Biochemist: The target is a DUF4376 domain-containing protein from Hyphomicrobiales.

Target sequence: MIDSAKYTVSGTIIAIIDGKQVSVPDDPSNRHRRMIAEWEASGGVIQPYQTPAPTAADVNAERDRRIADGFMFNGVQYQSGPEDRENIAGAATAALGAIMNGAQPGDYHWHGGSSDFVWIAADNTEHAMDAQTVYAFGQAALAHKQAHIFAARALKDSDPIPADYADDQYWP

Starting minibinder: MSRRERRRKRRKQKEIAKLLKLLQAIMVLLSEYPEELTPKEKEFLKSSMQNYLSKIKKLATPEQYEFVQKHVQPYENFSDYYN

The two are predicted to dock like this:
Amino acid sequence: MIDSAKYTVSGTIIAIIDGKQVSVPDDPSNRHRRMIAEWEASGGVIQPYQTPAPTAADVNAERDRRIADGFMFNGVQYQSGPEDRENIAGAATAALGAIMNGAQPGDYHWHGGSSDFVWIAADNTEHAMDAQTVYAFGQAALAHKQAHIFAARALKDSDPIPADYADDQYWP
Amino acid sequence: MSRRERRRKRRKQKEIAKLLKLLQAIMVLLSEYPEELTPKEKEFLKSSMQNYLSKIKKLATPEQYEFVQKHVQPYENFSDYYN
Repeated sequence: MIDSAKYTVSGTIIAIIDGKQVSVPDDPSNRHRRMIAEWEASGGVIQPYQTPAPTAADVNAERDRRIADGFMFNGVQYQSGPEDRENIAGAATAALGAIMNGAQPGDYHWHGGSSDFVWIAADNTEHAMDAQTVYAFGQAALAHKQAHIFAARALKDSDPIPADYADDQYWP
Repeated sequence: MSRRERRRKRRKQKEIAKLLKLLQAIMVLLSEYPEELTPKEKEFLKSSMQNYLSKIKKLATPEQYEFVQKHVQPYENFSDYYN
């Protein structure tokens, strides 16, 4: 007696036959597959393969991946991995201090160095930044992270979490 | 400005810079490593942040303090939304 049957991701069938779990190839010459076919003819339904429901951890991993993909600032793509974000926060804090001490727009030596202060973009190009630009750059990096944190929060507060949570529609 | 006034201004600027560096360390911990902190540690760091902000408020102009507060405030609550 067949109690239940479902497809796996590979197209085999897991059936409960006489209370025992049996792995059945989807092959009409297989004895158990023929039993399932007779059961289907009697109104039994082989359940389609269902992907596991998303978890909060799945949403968090997608959030972190998208944050790390980088962000646009003034038309240029910049990296936003964990070390990048620490460096950006540090640079923005130093830039704020320099502004408070009178650093002017167009001053590319606000950091006290002998050459221009530069940030390296995701394509390895160098971009000189004065203190005002570094501060704005820090705000953009923070806004990028915050927008993704809030998007993930909204998904995790859904009941259920959408199966298509990774679709661009849910993210900044 | 007198020599004494310039020296006092420089001391204020140095103290503000020191406080900003302490704030930045806390901002990194709260925003990048919240899973490594107990709730008690998070509360202590947020309290320390407010103490350093209060010290900056006494040294900085109102306009300078507003910029500092705007810079720091988003980091205070990152851990609340992270999980």

Structural biologist: All structures and binding outcomes here are computed predictions, not measurements.

Biochemist: In the first round, does S31->T + F67->I enhance binding?

Structural biologist: No, predicted binding is diminished. The binder's T31 keeps the backbone hydrogen bond to target K145. In helix 3, I67 packs against target L96, where F67 only grazed L96 and Y135. Binder Y33 stops packing against target E86, which may contribute, but neither mutation can be singled out.

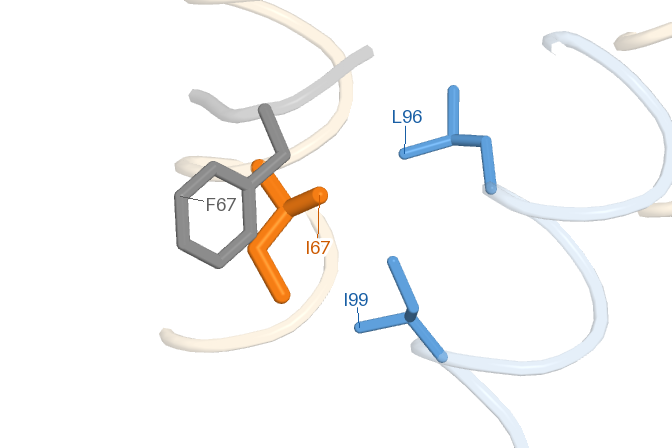
F67->I beside target L96 and I99, with the old side chain gray, the new one orange and target residues blue. Each close-up shows one of several predicted models, with close polar atoms joined by dashes; a bond that most other predictions lack is treated as absent in the text.

Biochemist: Is P74->F + Y81->D an improvement?

Structural biologist: No, a large predicted regression, with no reliable bound structure. Originally, P74 in helix 3 rests on target L142, and Y81 in the terminal loop on target F150. Both are hydrophobic contacts that a bulkier ring or a new charge could upset.

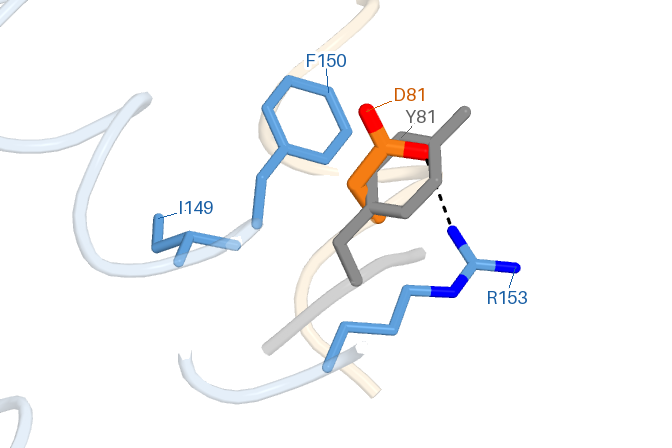
Y81->D near target I149, F150 and R153.

Biochemist: Is Y33->N + N83->D likely to hurt the interaction?

Structural biologist: Yes, it likely does. Y33 in helix 1 packs against target E86 and hydrogen-bonds to it, while the shorter asparagine makes no stable contact. At the binder's tail, D83 keeps a backbone hydrogen bond to target K156 but loses the one to R153. A new backbone hydrogen bond between binder F67 and target Y135 apparently doesn't compensate.

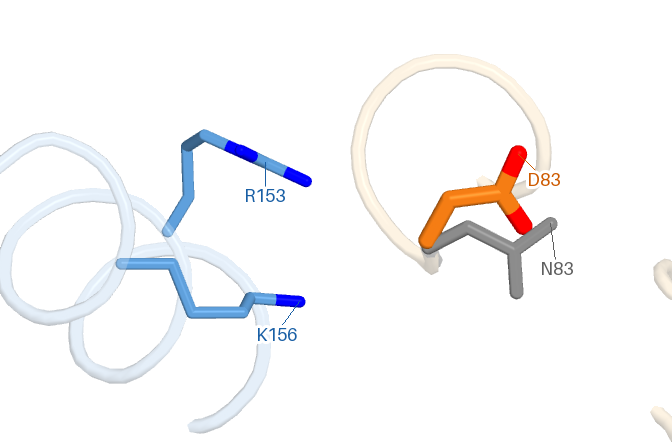
N83->D near target R153 and K156.

Biochemist: Would swapping the working design for the P74->E variant improve our hit?

Structural biologist: No, it's a major predicted setback, and the binder has no dependable placement. This mutation comes alone, so position 74 matters. Glutamate probably suits target L142 poorly compared with a compact, nonpolar proline, though proline may also shape the helix.

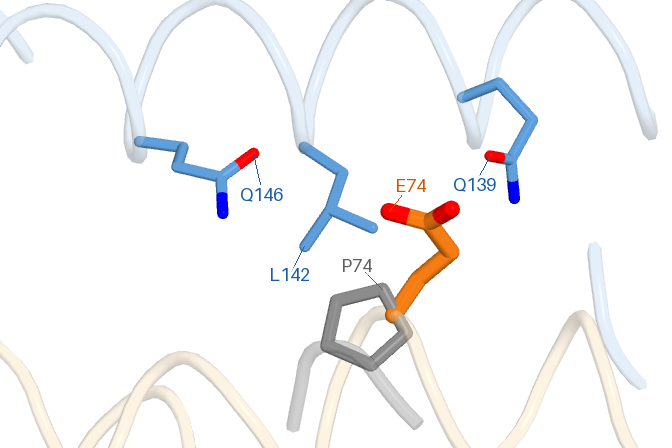
P74->E near target Q139, L142 and Q146.

Biochemist: Before I order Y81->F + N83->D, does it hurt binding?

Structural biologist: No, it's predicted to be essentially neutral, so we keep the starting design. F81 still packs against target F150, suggesting the tyrosine hydroxyl is dispensable. D83 again holds target K156 and releases R153. Since that is tolerated here, Y33->N becomes the likelier cause of the earlier regression.

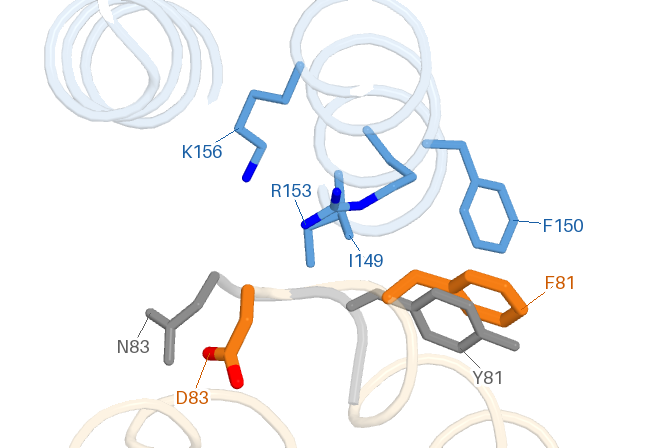
Y81->F + N83->D near target I149, F150, R153 and K156.

Biochemist: Does F78->I enhance binding?

Structural biologist: Yes, predicted binding is enhanced, and this becomes the working design. In helix 3, isoleucine gives up phenylalanine's contact with target L142 but retains K145, Q146 and I149. Meanwhile, binder Y75 gains packing against target A89, and binder Y82 against K145. The smaller hydrophobic side chain may let its neighbours settle closer.

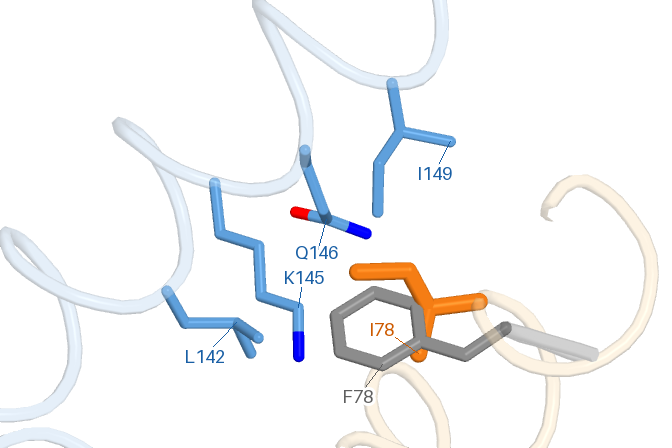
F78->I beside target L142, K145, Q146 and I149.

Biochemist: Does Q24->H + Y33->W represent an improvement?

Structural biologist: No, the prediction is a severe regression, without a trustworthy complex. In helix 1, Q24 lies against target G90 and T93, where a rigid ring may fit badly. Tryptophan at 33 is bulkier and lacks tyrosine's hydroxyl, so it could disturb the pairing with target E86. Either could be responsible.

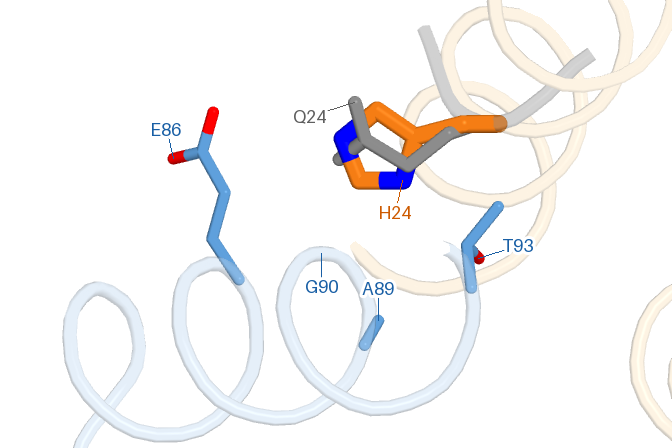
Q24->H near target E86, A89, G90 and T93.

Biochemist: Should I expect E32->D to hurt the interaction?

Structural biologist: Yes, it likely hurts a great deal. Both acids in this helix 1 position form salt bridges with target R85 and K145. But aspartate, one carbon shorter, loses the packing against R85 and puts its negative charge near target E86. Binder Y33, Y75 and Y82 also lose packing against E86, A89 and K145, respectively. Reach seems to matter as well as charge.

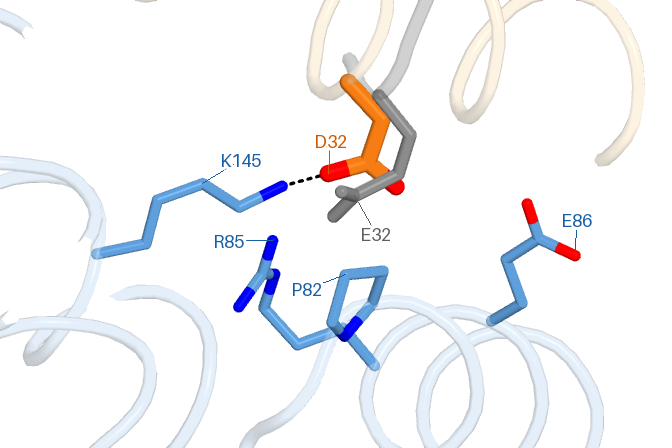
E32->D among target P82, R85, E86 and K145.

Biochemist: Would moving to E32->L + Y75->F improve our hit?

Structural biologist: No, it's a big predicted setback, with no convincing binding arrangement. Leucine cannot make glutamate's salt bridges to target R85 and K145. Phenylalanine keeps the ring that Y75 sets against target A89 and L142, so I suspect the lost charge, although this round doesn't isolate it.

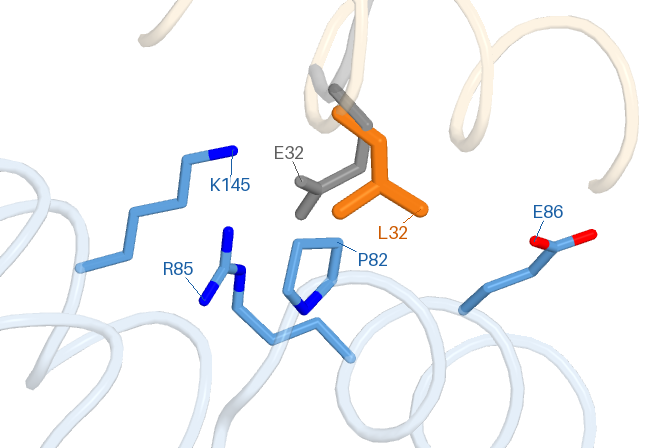
E32->L near target P82, R85, E86 and K145.

Biochemist: Before V68->L + I78->T goes on the order sheet, does it hurt binding?

Structural biologist: Yes, predicted binding suffers badly. In helix 3, V68 packs against target M100, whereas leucine merely brushes target L96. T78 trades packing against target K145, Q146 and I149 for a hydrogen bond to Q146, and binder P74 adds a backbone bond to that same residue. The polar gains apparently can't replace the lost packing.

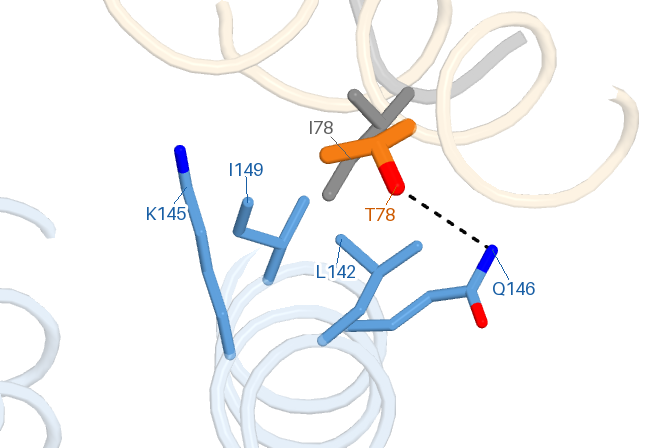
I78->T beside target L142, K145, Q146 and I149.

Biochemist: Is binding enhanced by Q13->M + A17->L?

Structural biologist: Yes, it's predicted to be, and both mutations join the working design. In helix 1, M13 drops glutamine's hydrogen bond to target N101 but packs against both N101 and M100. L17 reaches target G97, where alanine had no lasting contact. Binder Q64 loses its hydrogen bond to the M100 backbone, so the added hydrophobic coverage seems to outweigh two hydrogen bonds. The credit belongs to the pair.

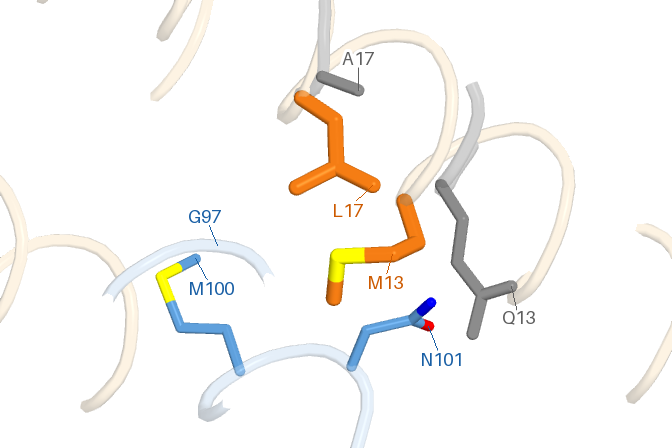
Q13->M + A17->L beside target G97, M100 and N101.

Biochemist: Is Y81->N an improvement?

Structural biologist: No, predicted binding is neither better nor worse, so Y81 stays. Asparagine still packs against target F150, as tyrosine and phenylalanine do. This loop position evidently doesn't require an aromatic ring.

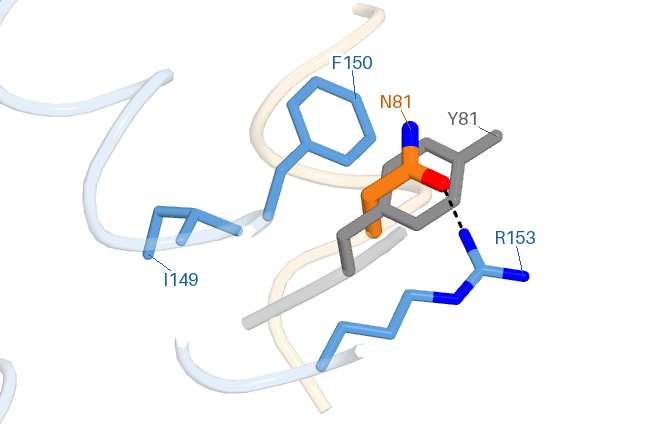
Y81->N near target I149, F150 and R153.

Biochemist: Is S31->I likely to harm the interaction?

Structural biologist: No, it probably stays the same, and we keep serine. The backbone hydrogen bond to target K145 survives, as it does with threonine. Isoleucine adds packing against K145, but binder Y75 loses contact with target A89, which may cancel the gain.

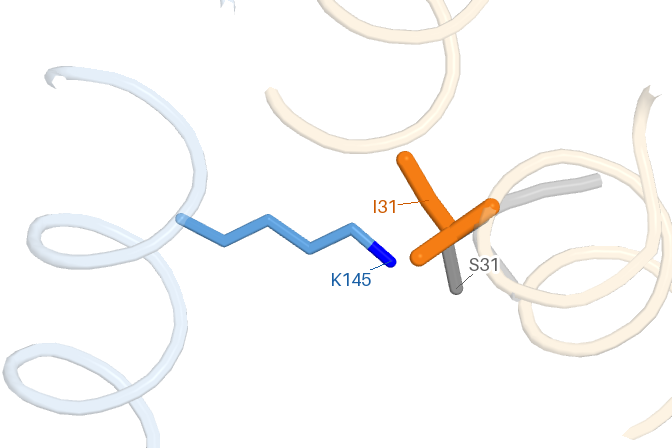
S31->I beside target K145.

Biochemist: Would replacing the working design with the Q24->N + F67->M variant improve our hit?

Structural biologist: Yes, it's a large predicted improvement, and both mutations carry forward. N24 leaves target G90 but adds a hydrogen bond to T93 while still packing against it. F67, by now resting on target L96 and Y135, gives way to a methionine spanning L96, I99 and M100. A flexible hydrophobic chain plausibly follows that patch better than a flat ring, though the two contributions can't be separated.

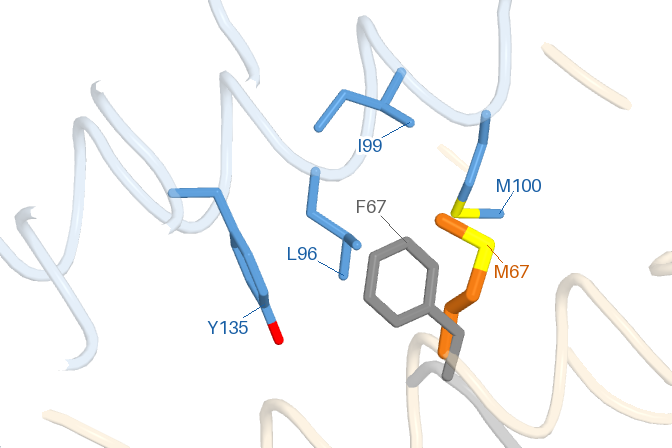
F67->M among target L96, I99, M100 and Y135.

Biochemist: Before I order N24->Q + P74->F, does it hurt binding?

Structural biologist: Yes, predicted binding suffers greatly. Q24 regains target G90 but loses the hydrogen bond to T93, and binder H71 stops packing against T93. F74 still touches target L142, so its contacts reveal no penalty. Still, every variant replacing P74 has fared much worse, so I can't blame position 24 alone.

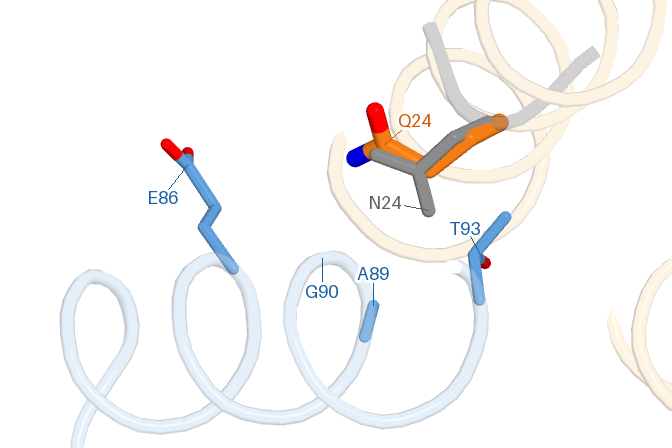
N24->Q near target E86, A89, G90 and T93.

Biochemist: Does N24->H + V68->I enhance binding?

Structural biologist: No, predicted binding is greatly diminished. H24 packs against target A89 and T93 but lacks asparagine's hydrogen bond. I68 keeps valine's contact with target M100, and binder L20 gains one with T93. The missing hydrogen bond is a plausible cause, though the contacts don't fully explain so large a drop.

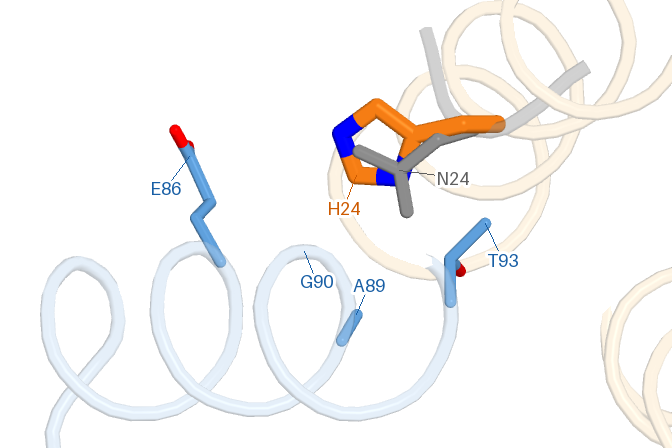
N24->H near target E86, A89, G90 and T93.

Biochemist: Which design is best overall?

Structural biologist: The one carrying Q13->M + A17->L + Q24->N + F67->M + F78->I. It is predicted to bind far better than the start, with a confidently modelled interface.

Final sequence: MSRRERRRKRRKMKEILKLLKLLNAIMVLLSEYPEELTPKEKEFLKSSMQNYLSKIKKLATPEQYEMVQKHVQPYENISDYYN

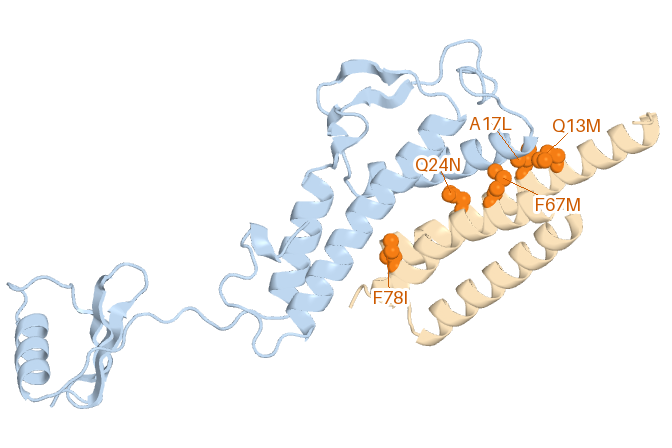
The whole final complex, with the target pale blue, the binder pale orange and the side chains that differ from the start as orange spheres.

Biochemist: What does this target want from a binder?

Structural biologist: The predictions favor hydrophobic coverage of the target's stretch from L96 to N101, supplied by binder M13, L17, M67 and V68. Beside it, they favor a short polar side chain at binder position 24, hydrogen-bonding to target T93, which binder H71 also engages. Along target L142 to I149, they favor proline at binder position 74 and a moderately sized hydrophobic residue such as isoleucine at 78.

The charged patch appears to want glutamate at binder position 32, reaching target R85 and K145, with tyrosine at 33 for target E86. The binder's Y82 and N83 add backbone hydrogen bonds to target R63, R153 and K156. Binder positions 31, 81 and 83 tolerate some substitutions.

The clearest things to avoid are shortening E32 and putting glutamate in place of P74. On evidence from paired mutations only, the predictions also disfavor histidine at 24, leucine at 32, replacing Y33 or V68, phenylalanine at 74, threonine at 78 and aspartate at 81.